The target is the mutator MutT protein from Lactobacillaceae.

Target sequence: MKKDYIQDLRQKVGHAPLILNFAGGILVNEKNEILLQKRSDFNSWGLPGGAMEFGESAEDACVREFREETGLKVKVESLLGVSTDFIQHYPNGDVAQAVVIEFIVELVGKTNQSISSETLDLEYFAQDNLPRIFNRQHLKFINHYFSKNYPFFK

Starting nanobody (both chains are numbered sequentially): QVQLVESGGGLVQAGGSLRLSCAASGYIGGIDLMGWFRQAPGKEREGVAAMFSDDDSTLYADSVKGRFTISRDKGKNTVYLQMDSLKPEDTATYYCAAIAPYYAGGFIYQWGQGTQVTVSS

Backbone model:
């Protein structure tokens, strides 16, 4: 059973503002195209990654989320950036300040386990053919990657 | 949190039209998109149409493309679903949702109470 640190906190604090930590990465192919994952609800795309769990480093969370979400084994090559001052308000009343750490990662293999039986929609995209990106913070990291303006921090 | 009020449902004959409205009030910050979902008896709730708040881009389920149109009032936080060429299969409770994605790839939804659409043959 996967622990859900954020859910546990929300049960204790309700809608109060939280500072939450996320980690993910940009994986590129030989054509300098980035790997994106399609989200199931509205055909929009994002970088693989997710919330850090208690006791994880950002690097560990990035690698774990790639394995869990994409079935790919990656290693962290370098830091793409850190974005710390984005405040997200949610329609249910939740408020979170997202601290996001994004890495540049390198593919080292695939897992033995089957990827989710939902069509795992993974695709590489060129800069000039990006799909709709599901939030502004992911788009910011993608733009910094392609403009070679990294590592960045805010 | 946001409050959502749907209106415009009703009984209509096949081939007819209805226009649903969803007015958002209260706390409206953090809404990335507004959308319509529907649930027929014995079936799972499914997405019908959505509109992004920042650029008015739209998404539609394949089953409604060409028949349904989502739009919004620029001066208000109200979205509309124009439903034309209605079929008995469109019979469902229609829900408005205010939606924001989590960074990690989930979504947070805030739902309205729903409005019934019944299409008779």
């Amino acid at each position: 059973m996967k622990k859900d640190y954020i859910q546990d906190l929300r049960q204790k604090v309700g809608h109060a503002p939280l500072i939450l930590n996320f980690a993910g990465g940009i994986l590129v192919n030989e054509k300098n195209e980035i790997l994106l994952q399609k989200r199931s609800d509205f055909n929009s795309w994002g970088l693989p990654g997710g919330a850090m769990e208690f006791g994880e480093s950002a690097e560990d969370a990035c690698v774990r989320e790639f394995r869990e979400e994409t079935g790919l084994k990656v290693k962290v090559e370098s830091l793409l950036g850190v974005s710390t001052d984005f405040i997200q308000h949610y329609p249910n009343g939740d408020v979170a300040q997202a601290v996001v750490i994004e890495f540049i990662v390198e593919l080292v293999g695939k897992t033995n386990q089957s990827i989710s039986s939902e069509t795992l929609d993974l695709e590489y995209f060129a800069q000039d053919n990006l799909p709709r990106i599901f939030n502004r913070q992911h788009l910011k990291f993608i733009n910094h990657y392609f403009s070679k303006n990294y590592p960045f921090f805010k | 949190q946001v409050q959502l009020v749907e209106s415009g449902g009703g009984l209509v004959q096949a081939g007819g039209s209805l226009r649903l409205s969803c007015a958002a009030s209260g706390y409206i910050g953090g809404i990335d998109l507004m959308g319509w979902f529907r649930q027929a008896p014995g079936k799972e709730r499914e997405g019908v149409a959505a509109m992004f708040s920042d650029d008015d881009s739209t998404l539609y389920a394949d089953s409604v493309k060409g028949r349904f149109t989502i739009s919004r009032d620029k001066g208000k936080n109200t979205v509309y679903l124009q439903m034309d060429s209605l079929k008995p299969e469109d019979t469902a409770t229609y829900y408005c949702a205010a939606i924001a994605p989590y960074y990690a790839g989930g979504f947070i939804y805030q739902w309205g109470q729903g409005t019934q659409v019944t299409v008779s043959s």

All structures and outcomes here come from computed predictions of the interface, not from measurements.

## Candidate 1

What does G30N do in the nanobody's CDR1?

Result: Predicted affinity is essentially unchanged. The starting design has no reliable pose, whereas N30 hydrogen-bonds to the backbone of target I87 and pairs its own backbone with target H89. These bonds bring no clear advantage, so the starting design remains the incumbent, the best design so far.

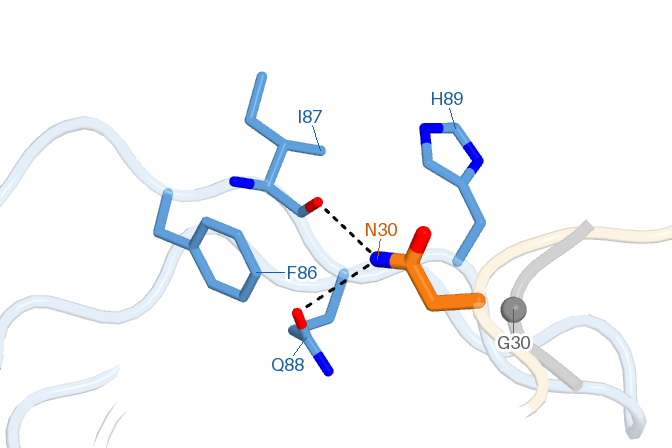
G30N near target I87 and H89, with the old side chain gray, the new one orange and target residues blue. The close-ups each come from a single predicted structure, whose polar contacts are dashed; only those that persist from model to model count as bonds in the text.

## Candidate 2

Does A104G, which removes a methyl group from CDR3, make a difference?

Result: The candidate ranks about the same. Glycine allows a more flexible loop, but neither version settles convincingly on the target, leaving no contacts to compare. The substitution is dropped.

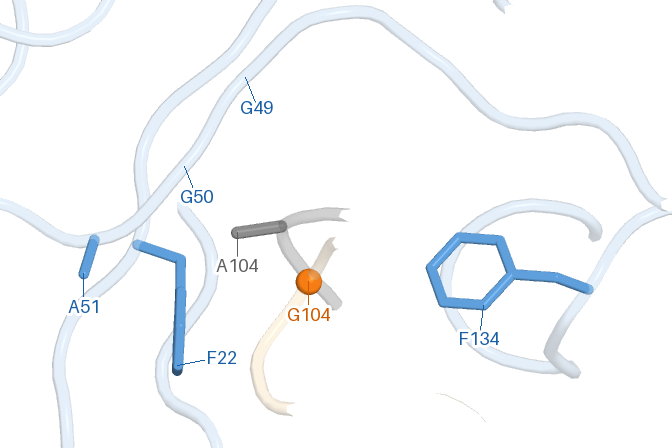
A104G near target F22, G49 and G50.

## Candidate 3

What about removing a CDR3 hydroxyl with Y103F?

Result: Predicted affinity increases. A credible pose emerges, with F103 against target F22. Contact between two nonpolar rings plausibly helps seat the loop, although the earlier pose is too uncertain to show what the hydroxyl was doing. This becomes the incumbent.

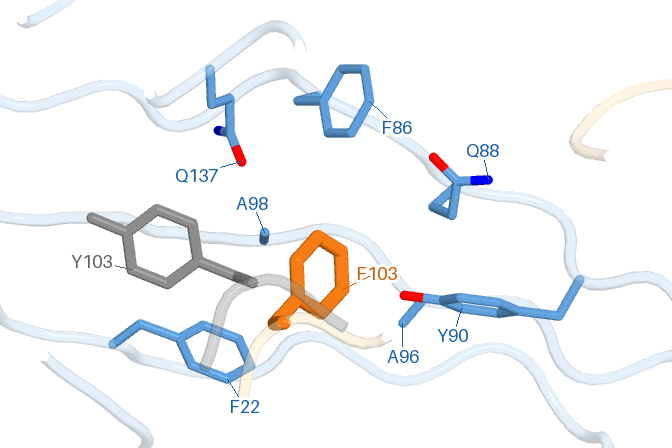
Y103F near target F22, Y90 and Q137.

## Candidate 4

How does the design respond to L33F+F52I, in CDR1 and CDR2?

Result: It ranks far worse. In the incumbent, L33 rests on target F42 and F52 on target R132; the candidate cannot be placed reliably. The new ring may crowd F42, or isoleucine may cover arginine less well than a flat ring does. Neither substitution is kept.

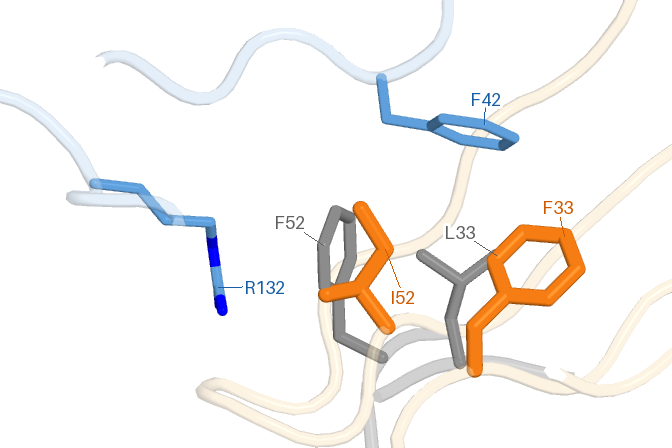
L33F+F52I laid onto the earlier pose, near target F42 and R132.

## Candidate 5

What happens when F103W+I108V enlarges one CDR3 side chain and shortens another?

Result: The nanobody is predicted to bind much more weakly. F103 lay against target F22 and I108 against target Y90, P91 and N92, but now no dependable pose remains. Tryptophan could be too bulky, or valine too short. The incumbent stays.

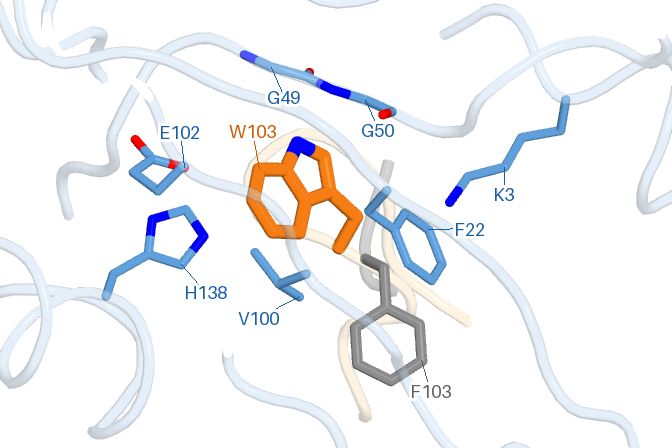
F103W near target F22, V100 and H138.

## Candidate 6

How does P101F fare in CDR3?

Result: It outperforms the incumbent in silico. Proline touched target F134, and phenylalanine keeps that contact while also reaching target F42. The longer reach may help, as may freeing the backbone from proline's ring. P101F is carried forward.

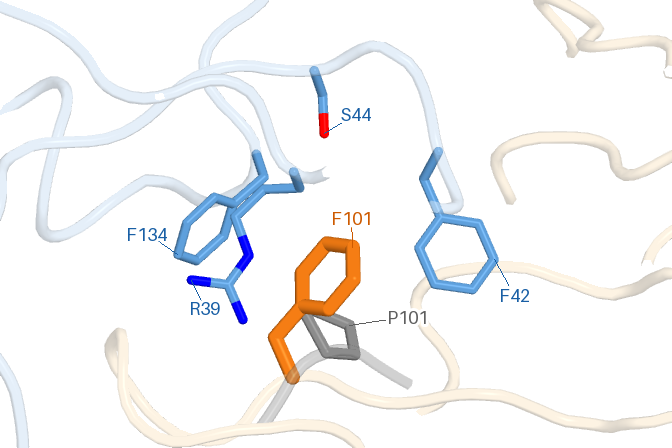
P101F near target F42 and F134.

## Candidate 7

What follows from G29W+I31L+F52D, across CDR1 and CDR2?

Result: The predicted effect is strongly negative. G29 grazed target H89, I31 sat on target P91 and F52 on target R132; afterwards the pose is uncertain. Added bulk, altered branching or the lost ring could each be responsible. All three are discarded.

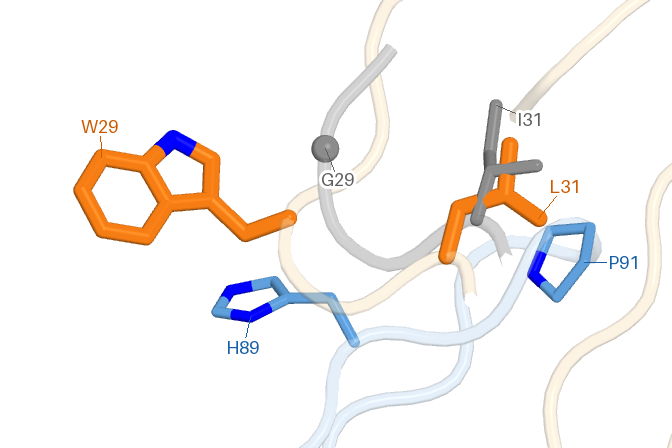
G29W+I31L near target H89 and P91.

## Candidate 8

What if I31T+F101E makes both CDR1 and CDR3 more polar?

Result: The design is predicted to bind more tightly. E101 gives up target F42 but stays against F134 and forms a salt bridge with R39. T31 only brushes target H89 and P91, where isoleucine pressed on P91.

Nearby, binder D32 and L33 gain target F134 and binder F37 gains F42, while binder I99 and F107 leave F42 and Q110 leaves N92. The charge pair is a plausible cause, though neither substitution is tested alone. Both enter the incumbent.

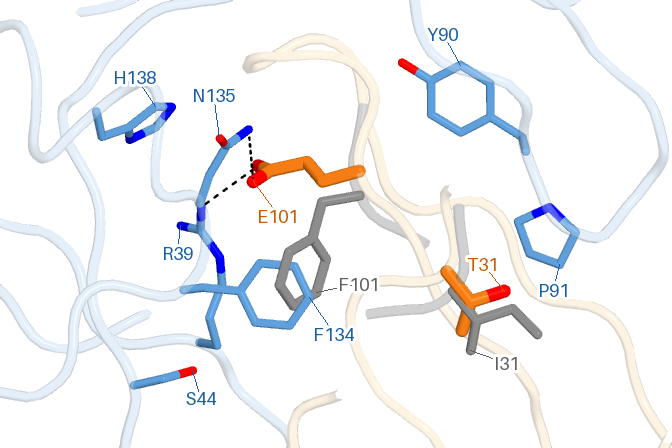
I31T+F101E near target R39, P91 and F134.

## Candidate 9

How does A50I+L59G+F107W perform, spanning CDR2 and CDR3?

Result: Predicted affinity decreases. Position 50 still meets target F42, but G59 lacks the side chain that leucine laid there. W107 retains target F134 and trades R39 for S40 and F42, and binder I99 regains F42.

Meanwhile, binder Y102 leaves target A96, and hydrogen bonds disappear between the F103 backbone and target H138 and between binder Y109 and target D41. The new packing apparently fails to compensate, and the incumbent stands.

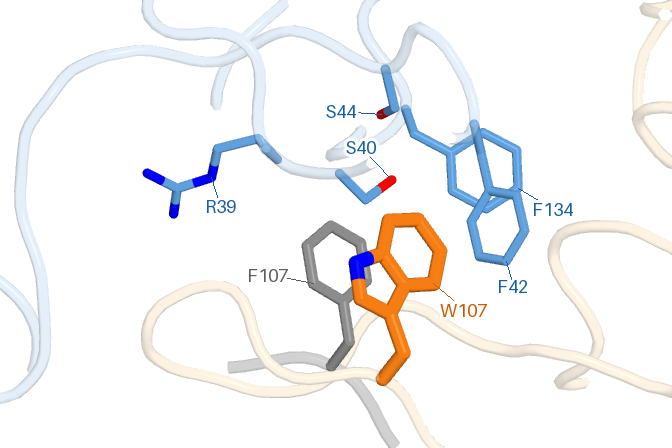
F107W near target S40, F42 and F134.

## Candidate 10

What does the small, polar substitution F103S do in CDR3?

Result: It underperforms by a wide margin in silico. F103 nestled among target F22, V100, E102, Q137, H138 and F141, its backbone hydrogen-bonding to N135 and H138. Serine keeps only the F22 contact and makes a hydrogen bond to Q137. Binder L33 also loses target F42, and Y109 its bond to D41.

This lone substitution suggests that the pocket needs a ring to fill it. F103 stays.

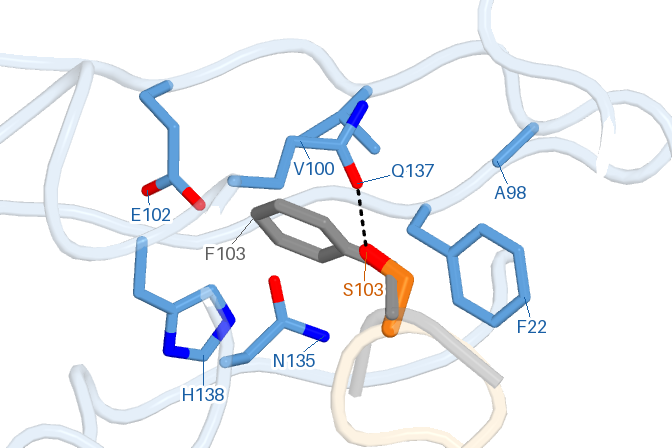
F103S near target F22, V100, Q137 and H138.

## Candidate 11

Does F52D+D55T+F107W, in CDR2 and CDR3, shift the ranking?

Result: The candidate ranks much worse. D52 forms a salt bridge with target R132, but the packing of F52 on R132 and F134 is gone. T55 loses the bridge D55 made to R132, and W107 only skims target R39 and F134, where phenylalanine packed.

Binder S57 also loses its bond to R132, while D32 leaves target F134 and Y102 leaves F22. A relocated salt bridge seems a poor exchange for all this, and nothing is kept.

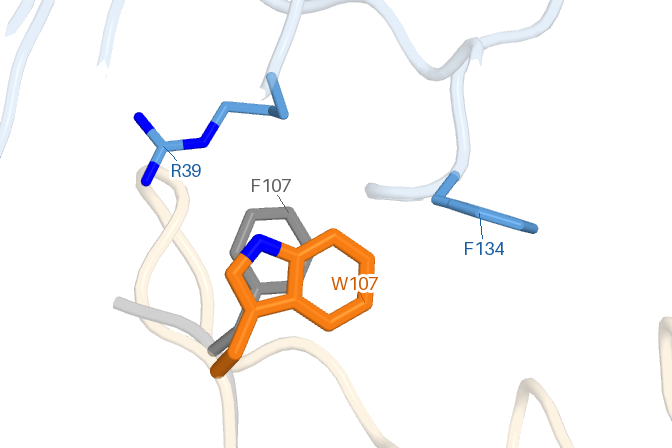
F107W near target R39 and F134.

## Candidate 12

What comes of E101A+F103Y+F107P, all within CDR3?

Result: Predicted affinity decreases sharply, and no trustworthy pose is found. Alanine cannot make the salt bridge of E101 to target R39, tyrosine adds a hydroxyl in the F22 pocket, and proline removes a ring that lay on target R39 and F134. This candidate alone cannot separate those effects. The incumbent holds.

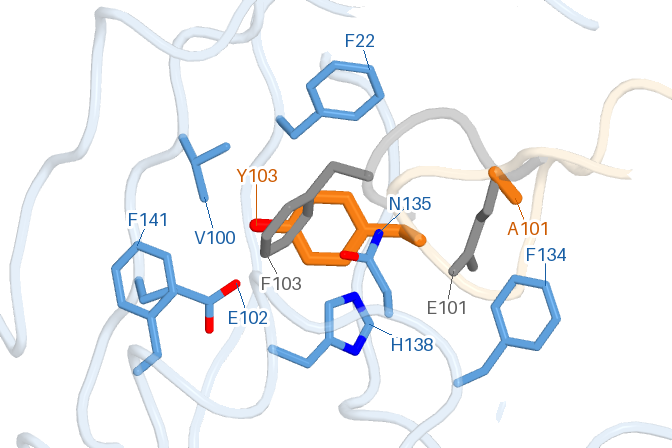
E101A+F103Y laid onto the earlier pose, near target F22, E102 and F134.

## Candidate 13

And what of F103Y+A104G+F107P, in the same loop?

Result: The predicted effect is strongly positive. Y103 keeps the ring contacts with target F22, V100, Q137, H138 and F141 and now hydrogen-bonds to target E102, though the backbone bonds of F103 are gone. G104 only grazes target G49, G50 and E69, where alanine packed on G49. P107 leaves target R39 and F134 and lightly touches S40 and D41.

Binder T31 settles on target P91, D32 bonds to N135 and F52 reaches S44, while binder L59 leaves F42 and A100 leaves P91.

Candidate 12 shares F103Y+F107P, so the difference lies in keeping E101, adding G104, or both. A104G did nothing alone earlier, and removing the hydroxyl at 103 once helped, so these choices appear to depend on the rest of the loop. All three substitutions are carried forward.

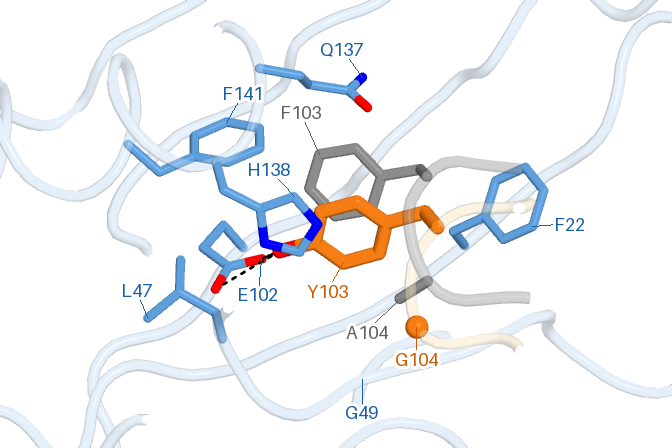
F103Y+A104G near target F22, G49, E102 and H138.

## Candidate 14

Where does S57N+G104F+Y109D, in CDR2 and CDR3, leave the design?

Result: It is predicted to bind far more weakly, with no convincing pose. S57 hydrogen-bonded to target R132, G104 sat near target G49 and G50, and Y109 both packed on and bonded to target D41. A ring at 104 may not fit, and aspartate at 109 could repel D41. The incumbent is unchanged.

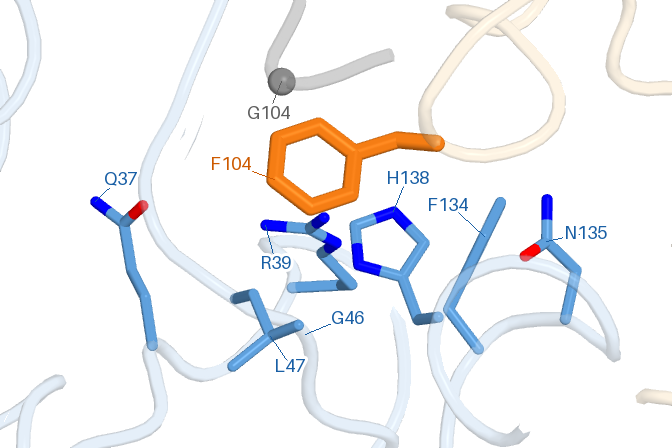
G104F laid onto the earlier pose, near target R39, L47 and F134.

## Candidate 15

What is the effect of Y27F, which removes a CDR1 hydroxyl?

Result: The design ranks far worse. Either ring lies against target H89, so the local contact does not explain it. Binder T31 loses target P91 and D32 loses F134 and its bond to N135, although L59 and A100 regain F42 and P91. The hydroxyl may help position CDR1, and Y27 is retained.

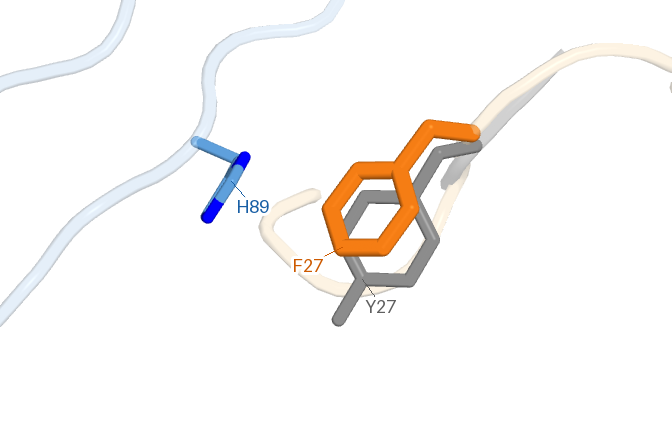
Y27F beside target H89.

## Candidate 16

Does trimming a CDR1 methyl group with T31S matter?

Result: The predicted effect is negative. Threonine packed on target P91, whereas serine merely brushes Q88, H89 and P91. Binder D32 loses its bond to target N135, and I108 leaves P91 as A100 gains it. Y103 moves from target F141 toward P48, bonding to its backbone. The methyl probably steadies the fit against P91, so T31 stays.

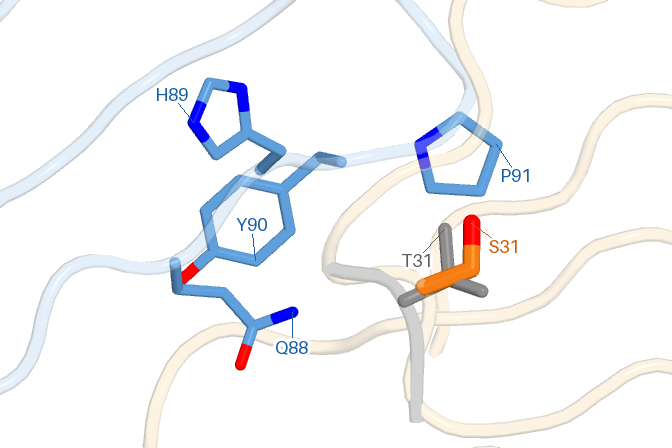
T31S near target Q88, H89 and P91.

## Candidate 17

What does D32N+D55S+A98G do, with a substitution in each CDR?

Result: It underperforms heavily in silico. N32 bonds to target Q88, abandoning the contacts D32 had with F134 and N135. S55 loses the salt bridge to target R132, and G98 hardly reaches target P91, where alanine packed.

Binder V2 and T31 also leave P91, and F37 leaves target D41. A new bridge from binder D54 to target R136 and extra packing on F42 apparently cannot offset these losses. The candidate is dropped.

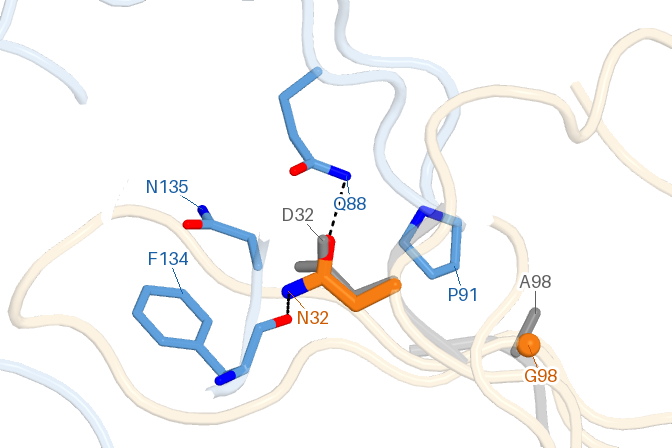
D32N+A98G near target Q88, P91, F134 and N135.

## The overall best

Candidate 13 ranks best, far above the starting design, and its modelled interface is confident. It carries I31T+P101E+A104G+F107P, with position 103 back at its original tyrosine.

Final sequence: QVQLVESGGGLVQAGGSLRLSCAASGYIGGTDLMGWFRQAPGKEREGVAAMFSDDDSTLYADSVKGRFTISRDKGKNTVYLQMDSLKPEDTATYYCAAIAEYYGGGPIYQWGQGTQVTVSS

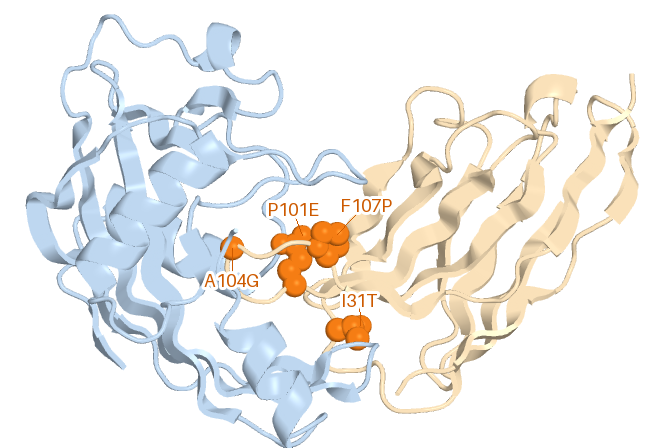
The final complex, with the target pale blue, the nanobody pale orange and side chains that differ from the start as orange spheres.

## What does this target want from a binder?

The predictions favor a six-membered aromatic ring at binder position 103, filling the pocket around target F22, V100, H138 and F141. In the final loop, tyrosine also bonds to target E102. Beside it, binder Y102 covers target I6, L20, F22 and Y90 and bonds to R10 and D94.

They also favor acidic side chains facing the target's arginines: binder E101 at R39, and D54 and D55 at R132, supported by F52 and S57. Binder D32 bonds to target N135, and Y109 to target D41. Around target H89 and P91, the preferred arrangement has binder Y27, T31, A98 and I108. G104 and P107 suit the final CDR3, though neither is shown to help alone.

The clearest things to avoid, each predicted to weaken binding by itself, are serine at 103 or 31 and phenylalanine at 27. With less certainty, since they were tried only in combinations, the predictions disfavor replacing F52, removing the charge at 32, 55 or 101, placing acid opposite target D41, and adding bulk such as W103, F104 or W107.